The target is a potential acrAB operon repressor from Mycobacteriales.

Target sequence: MASKAAGQRRRPTQERAKATREHILDTAARLFGERGIANTSTNRIAADAGMSIGTVYRYFSDRTVIVEELLARLLENIEKRATESIFDRSDASMHELTARLLNSIAEELVANALLVRALVAGVQFYSSGIPEFEPRLRLLIKVLLIQVLGPGDDHEYDVMTFVMINTGFSAVLRASAIEFDERQRREAIDMTAHMIGDWIEAEAARRSGAGAPVPRLR

Starting minibinder, 66 residues: MREKLIKKLEKIAKDPSLPQSVRMWAEKIIERVKEQNLDDLLFEVLLDALESTDDPGVIENIAKAI

A model of the two together, with the target as the first chain:
Amino acid sequence: MASKAAGQRRRPTQERAKATREHILDTAARLFGERGIANTSTNRIAADAGMSIGTVYRYFSDRTVIVEELLARLLENIEKRATESIFDRSDASMHELTARLLNSIAEELVANALLVRALVAGVQFYSSGIPEFEPRLRLLIKVLLIQVLGPGDDHEYDVMTFVMINTGFSAVLRASAIEFDERQRREAIDMTAHMIGDWIEAEAARRSGAGAPVPRLR
Amino acid sequence: MREKLIKKLEKIAKDPSLPQSVRMWAEKIIERVKEQNLDDLLFEVLLDALESTDDPGVIENIAKAI
């Protein structure tokens, strides 16, 4: 009895607080997706979560903080999926790798479609600095570019990486947020991947004096 | 994966047939890899980049990327 009671008392209050915090965020995400951000008050979030408004304010100072944390969580999940999608890179062309990356991002966006549409409508993806999930993905893509293109100007590689990420993400975001059916979304993603892949392959050929094979990732 | 990458870089850093600049950049990468908490995917990508090319000029680009 004493060891059981002691074990229960030593369970971290942090785990319960974390679970409460996540419950509020999940409730907010659903309401924002159903009603829009502007039509969802913190009072409505509290009522739907089954808790007092005072409790919600203990975790989040206002609705804007809730939106920012939901965006941060979404972007973190996107980055995780994206980096995992290219883990096995053997024998993949640049088109195939780009398509894999874009499709993995699309899967996360589609899984959260209502929230994504609410965030796009509120311009949070663009006004809150979309590039924030870039740092890890940017490093990964830049190293892959160096592998494919060989030695080069570091500033040029920074700019190429910026263009690739923002062009690819914008296409995927719009295809996933617009009322495209699954076929149309896949076609848009594949066409974007082809465009980016062809660009990198043409750049590799230019640097090698034309006609040299583009190195594969191995 | 970290240990494989460091071992590869140490071999580069100590290879007298390579330019001094390449050897110095390899030392820099080693320093950064030991100091930073990179995940396993990034270690794998870095190692693969070093093993997939014969051009030592990529060492400077990699050093600047990390």
């Amino acid at each position: 009895m004493a060891s059981k009671a002691a074990g229960q008392r030593r369970r971290p209050t942090q785990e319960r607080a974390k679970a409460t915090r996540e419950h509020i965020l999940d409730t907010a995400a659903r309401l924002f997706g159903e009603r829009g951000i502007a039509n969802t008050s913190t009072n409505r979030i509290a009522a739907d979560a089954g808790m007092s408004i005072g409790t919600v304010y203990r975790y989040f100072s206002d609705r804007t903080v809730i939106v920012e944390e939901l965006l941060a969580r979404l972007l973190e999940n996107i980055e995780k999926r994206a980096t995992e999608s290219i883990f096995d890179r053997s024998d993949a062309s640049m088109h195939e790798l780009t398509a894999r990356l874009l499709n993995s991002i699309a899967e996360e966006l589609v899984a959260n479609a209502l929230l994504v549409r609410a965030l796009v409508a509120g311009v949070q993806f663009y006004s809150s600095g979309i590039p924030e999930f870039e740092p890890r993905l940017r490093l990964l893509i830049k190293v892959l570019l160096i592998q494919v293109l060989g030695p080069g100007d570091d500033h040029e590689y920074d700019v190429m990486t910026f263009v690739m990420i923002n062009t690819g993400f914008s296409a995927v975001l719009r295809a996933s947020a617009i009322e495209f059916d699954e076929r149309q979304r896949r076609e848009a993603i594949d066409m974007t991947a082809h465009m980016i892949g062809d660009w990198i392959e043409a750049e590799a050929a230019r640097r090698s004096g034309a006609g040299a094979p583009v190195p594969r990732l191995r | 994966m970290r240990e494989k990458l460091i071992k590869k870089l140490e071999k580069i850093a100590k290879d007298p047939s390579l330019p001094q600049s390449v050897r110095m950049w390899a030392e820099k990468i080693i320093e950064r890899v030991k100091e930073q908490n990179l995940d396993d995917l990034l270690f794998e990508v870095l190692l693969d980049a070093l093993e997939s090319t014969d051009d030592p000029g990529v060492i400077e680009n990699i050093a600047k990327a990390i």

The target's site is mostly helical. It offers nonpolar side chains such as F87, L140, V143 and I146, charged ones such as E76, E79, R89 and R136, and a loop from G150 to G152. Every structure and binding effect here is computed, not measured.

Each variant is compared with its parent, the best design so far, and substitutions carry forward only where stated.

## Variant 1

How do D55S and V58L affect complex formation?

Prediction: It is strongly disfavoured. In the parent, binder D55 rests on target P151, and V58 on I146, G150 and P151. The variant cannot be placed reliably, and either substitution could be responsible.

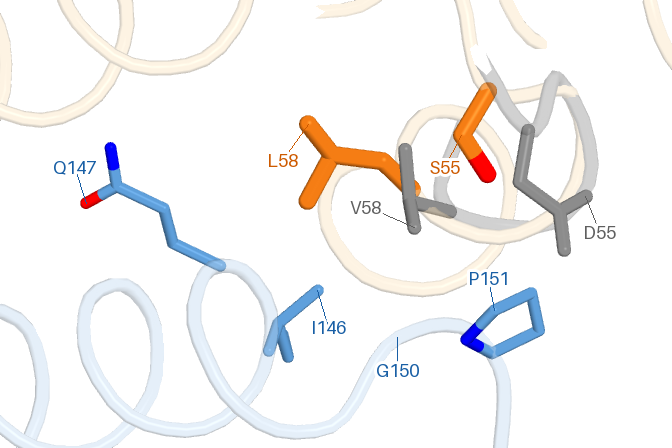
D55S and V58L near target I146, G150 and P151, with old side chains gray, new ones orange and target residues blue. Only one of the repeated predictions is pictured each time, with dashes for its possible hydrogen bonds; the discussion ignores those that don't recur across predictions.

## Variant 2

Would you keep A49Q with V58L, or drop it?

Prediction: Drop it; expected binding suffers greatly. Binder A49, on helix 3, normally meets target Q147. Both substitutions add bulk, so crowding is plausible, but no dependable structure confirms it.

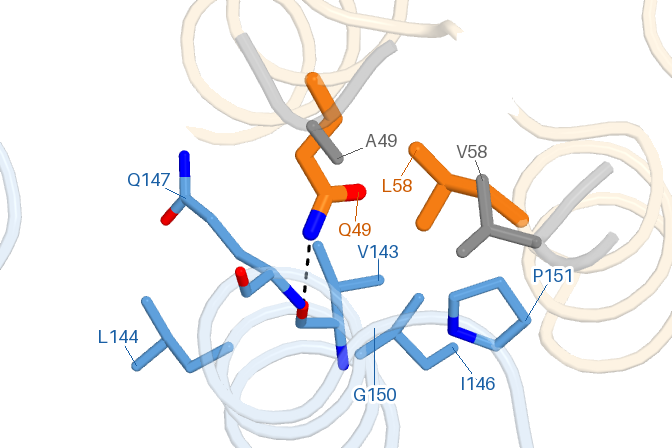
A49Q and V58L near target I146, Q147 and P151.

## Variant 3

Does A49H alone give stronger binding than the parent's?

Prediction: No, modelled binding weakens. The binder's placement is again uncertain. Together with the glutamine variant, this suggests little room beyond a methyl group against target Q147.

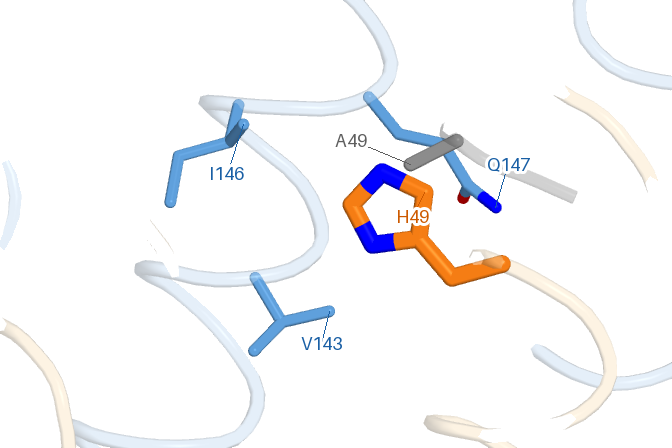
A49H beside target V143, I146 and Q147.

## Variant 4

What consequence do L41S and L42I have for binding?

Prediction: Binding is expected to weaken. These helix 3 leucines cover target T83 and F87, and L139, respectively. Serine removes nonpolar surface and isoleucine reshapes it, though the resulting contacts are unresolved.

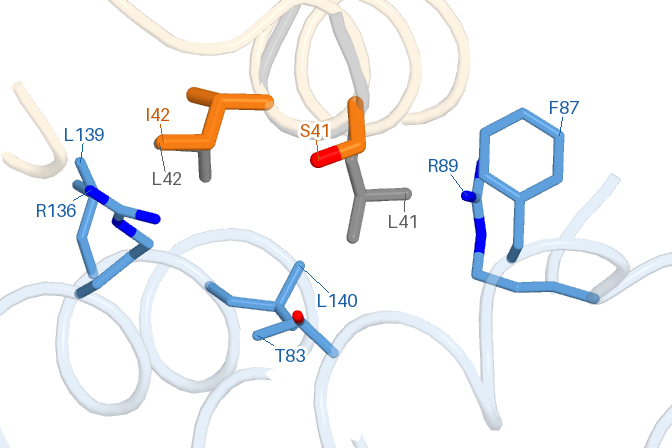
L41S and L42I with target T83, F87 and L139.

## Variant 5

What happens to complex formation with N61Q and I62M?

Prediction: It is disfavoured. Both original helix 4 residues touch target I146, and N61 hydrogen-bonds to the target's G152 backbone. A longer amide might miss that bond, but no reliable arrangement emerges.

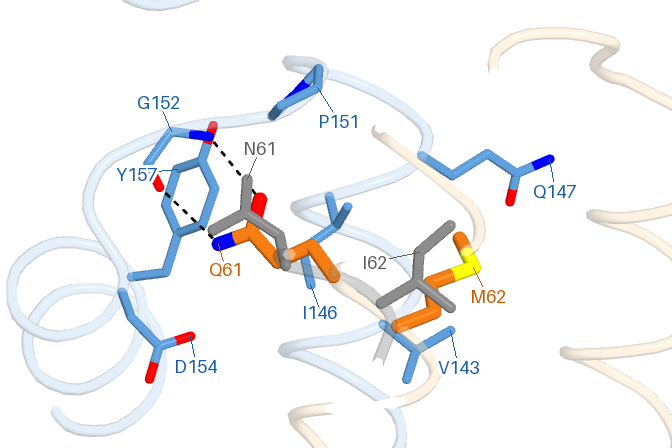
N61Q and I62M near target I146, G152 and Y157.

## Variant 6

Would you keep or drop S52Q with N61F?

Prediction: Drop it; computed binding suffers badly. Binder S52 hydrogen-bonds to target Q147 in the parent. Glutamine changes that reach, while phenylalanine cannot reproduce N61's side-chain hydrogen bond. Without a trustworthy complex, both explanations remain tentative.

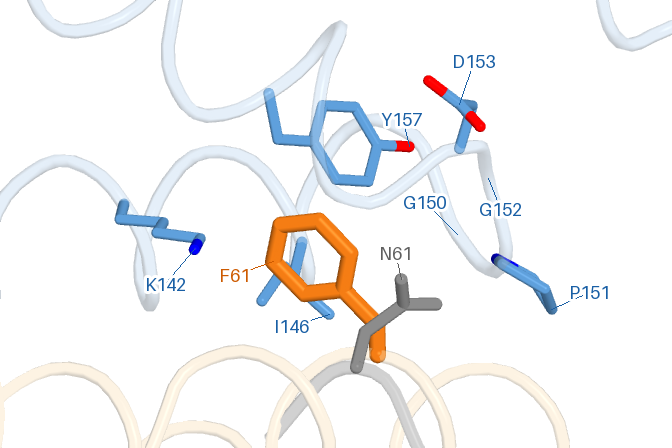
N61F near target I146, G152 and Y157.

## Variant 7

Does D39Y bring about stronger binding than the parent's?

Prediction: Yes, modelled binding strengthens. This binder loop residue trades a salt bridge with target R136 for packing against E76 and a hydrogen bond to its backbone. Binder L38 now meets R136, although hydrogen bonds to target Q147 disappear. An uncharged side chain that can pack probably suits the acidic patch around E76. D39Y carries forward.

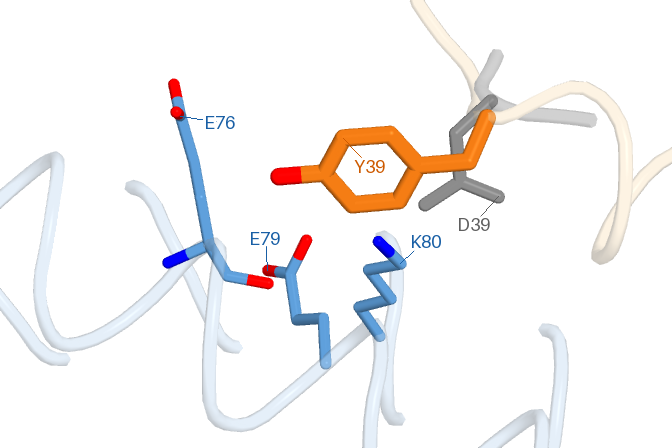
D39Y beside target E76, E79 and K80.

## Variant 8

What do L41V and V45Y do to binding?

Prediction: Computed binding becomes much stronger. On helix 3, V45 only grazes the target, whereas tyrosine lies against T83, F87, L140 and V143 and hydrogen-bonds to Q147 and the L144 backbone. Binder residue 41 keeps target T83 but releases E84 and F87. The ring plausibly fills an underused space, though the two effects are not separated. Both carry forward.

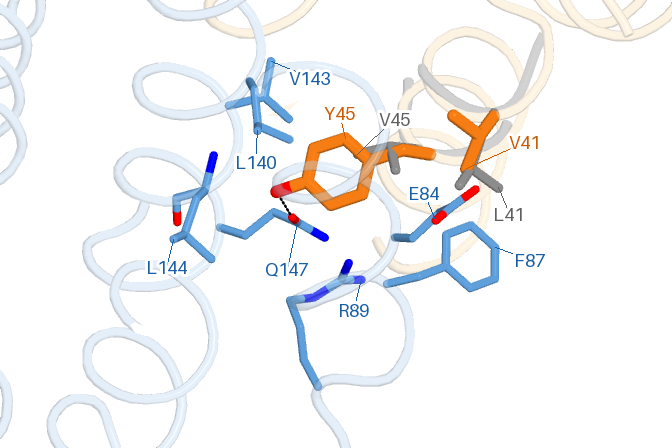
V45Y and L41V among target E84, F87, L140, V143 and Q147.

## Variant 9

How does Y39S affect complex formation?

Prediction: It is disfavoured. In this parent, binder Y39 lies along target E76, E79 and K80 and hydrogen-bonds to E76. Serine offers just a hydrogen bond to E79, apparently too little to replace those contacts.

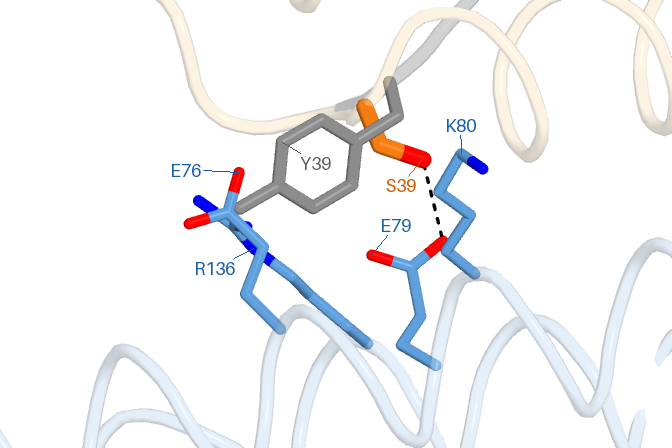
Y39S beside target E76, E79 and K80.

## Variant 10

Is Y45V with S52K one to keep or to drop?

Prediction: Drop it; expected binding falls sharply. The binder shifts, and residue 45 loses its hydrogen bonds and its hold on target T83 and F87. Binder S52 has no stable partner, and lysine merely brushes target Q147. Losing the ring is a likely cause, though lysine may contribute.

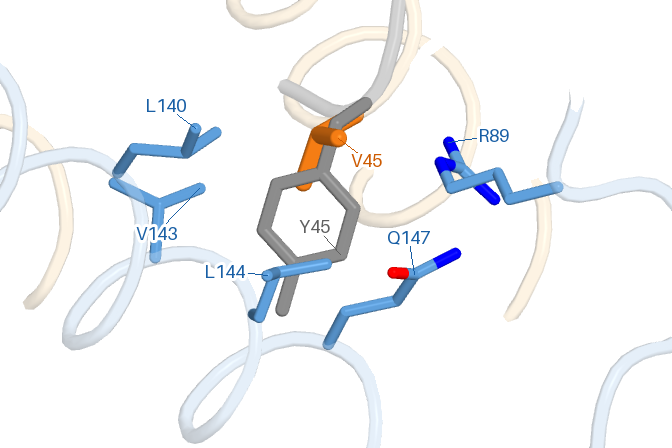
Y45V among target R89, L140, V143 and L144.

## Variant 11

Do V41L and L42Q strengthen binding relative to the parent?

Prediction: No, modelled binding weakens greatly. Binder V41 and L42 sit against target T83 and L140, respectively. The variant finds no convincing placement, perhaps because a polar amide is costly to bury against leucine.

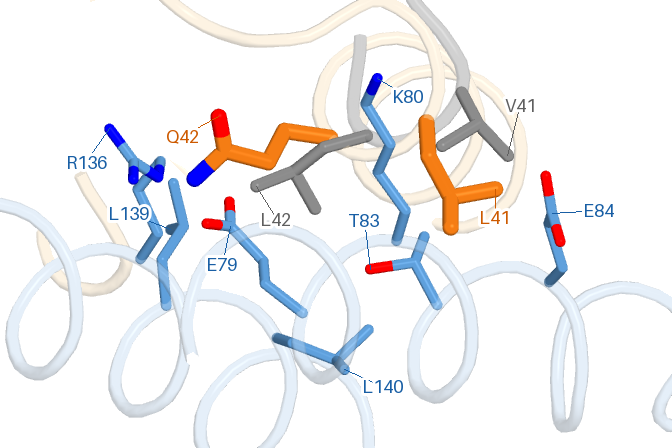
V41L and L42Q near target T83, L139 and L140.

## Variant 12

What consequence does I62Y have for binding?

Prediction: Binding is expected to be far weaker. Tyrosine retains isoleucine's contacts with target V143 and I146 and adds Q147. However, binder Y45 loses its bond to the target's L144 backbone, and D55 leaves target P151. The larger ring seems to disturb the fit elsewhere.

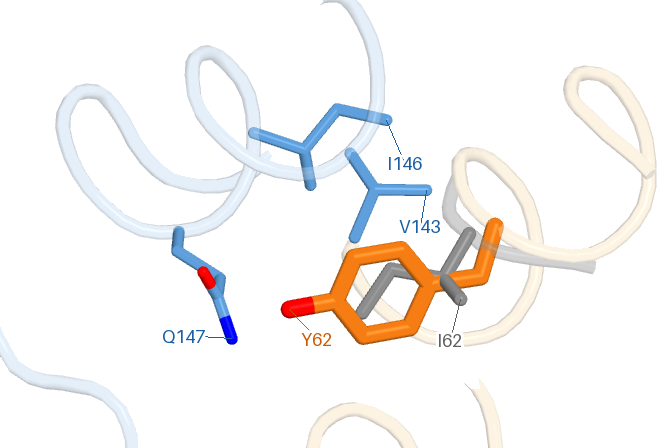
I62Y against target V143, I146 and Q147.

## Variant 13

What outcome do you expect for complex formation with E44D and A65L?

Prediction: It is strongly disfavoured. Binder E44 leans on target F87, and A65, on helix 4, on K142. Shortening one could lose contact and enlarging the other could crowd, but the variant's geometry is uncertain.

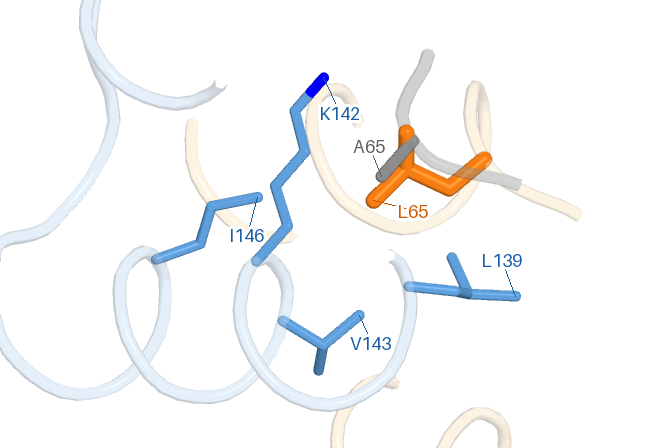
A65L near target L139, K142 and I146.

## Variant 14

Would you keep E44R or drop it?

Prediction: Drop it; computed binding suffers greatly. Arginine still touches target F87, adding a hydrogen bond to its backbone and a salt bridge with D88. Yet binder N37 and L38 lose target R136, and L38 also loses L139. Those distant losses may outweigh the local gains.

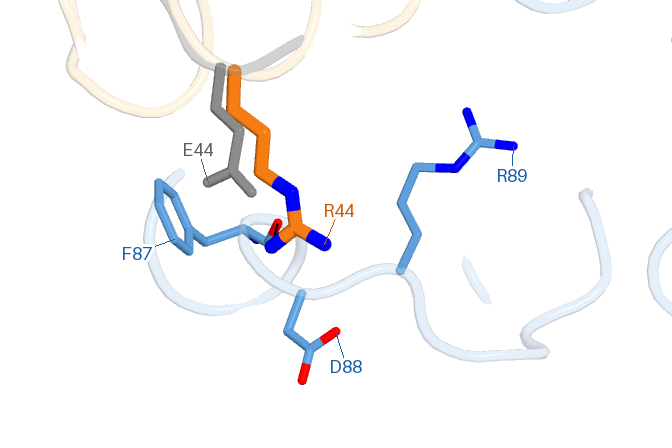
E44R beside target F87, D88 and R89.

## Variant 15

Do Y39T and Y45F give stronger binding than the parent's?

Prediction: Yes, stronger binding is expected. Binder T39 keeps packing against target E76 and E79, and hydrogen-bonds to E79 through both side chain and backbone. Binder F45 gives up tyrosine's hydrogen bonds but retains its packing and adds target I86 and R89. The hydroxyl at 45 thus appears dispensable, although neither substitution is tested alone. Both carry forward.

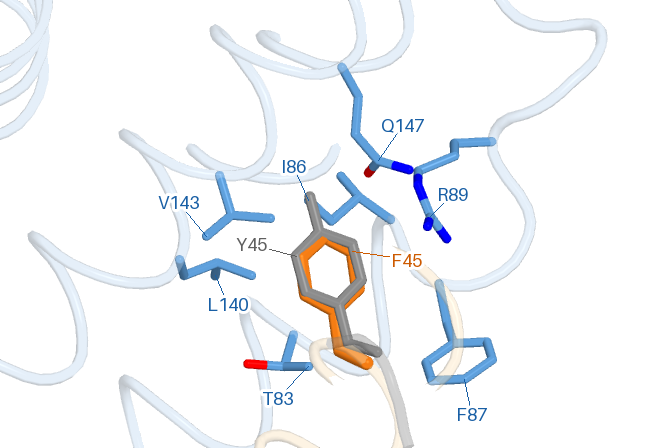
Y45F among target T83, I86, F87, R89, L140 and V143.

## Variant 16

What does D55G do to binding?

Prediction: Modelled binding becomes much weaker. The binder loop loses its hold on target P151, while V58 and I62 lose target G150 and V143, respectively. Glycine removes a side chain and adds flexibility, which may loosen this end of the interface.

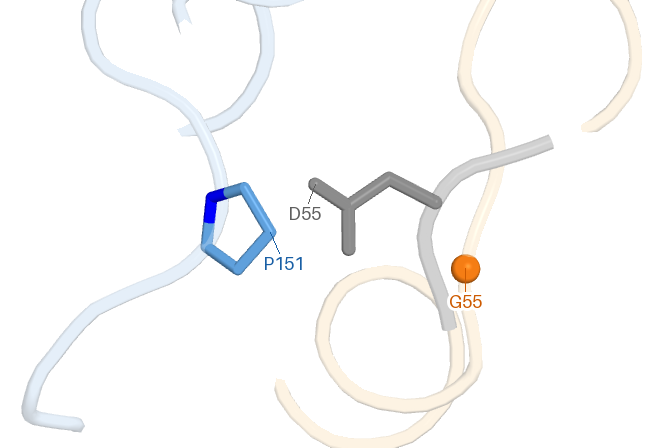
D55G beside target P151.

## Variant 17

How does complex formation respond to L42R and N61H?

Prediction: It is strongly disfavoured. Binder L42 lies against target E79, R136 and L140, while N61 bonds to the G152 backbone. Arginine could bury charge near R136, and histidine could disrupt that bond, but no reliable complex distinguishes these possibilities.

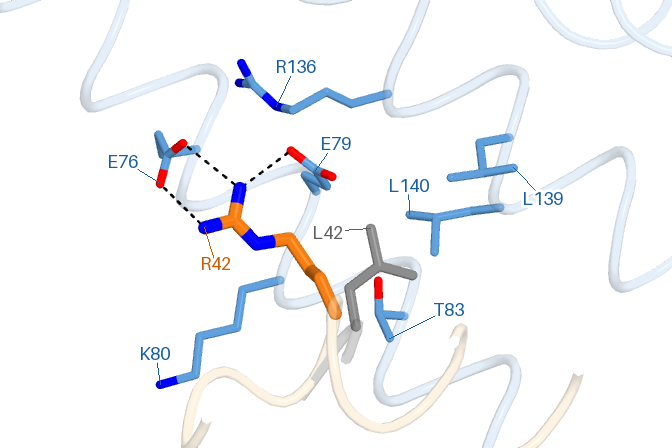
L42R near target E79, R136 and L140.

## What the target wants

The best design overall is variant 15, carrying D39T, L41V and V45F relative to the start. It is predicted to bind far better than the starting design, with a confidently modelled interface.

Final sequence: MREKLIKKLEKIAKDPSLPQSVRMWAEKIIERVKEQNLTDVLFEFLLDALESTDDPGVIENIAKAI

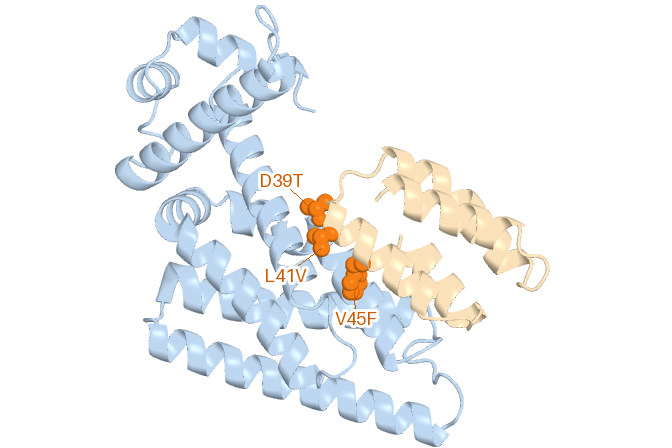
The final complex, with the target pale blue, the binder pale orange and side chains differing from the start as orange spheres.

The predictions favour an aromatic ring at binder position 45, against target F87, L140 and V143, supported by nonpolar V41, L42 and L46. At position 39, they favour an uncharged residue that both packs and hydrogen-bonds at target E76 or E79, as threonine and tyrosine do.

Around this core, they favour retaining binder E44 against target F87, a small A49 against Q147, D55 and V58 against P151, an aliphatic I62 against V143, and N61 bonded to the G152 backbone. Binder D48 also forms a salt bridge with target R89, though no variant tests it.

They disfavour extra bulk at binder positions 49 and 62, arginine at 44 and glycine at 55. Polar residues at 42, leucine at 58 and replacements for N61 also look unpromising, although that evidence comes only from paired substitutions.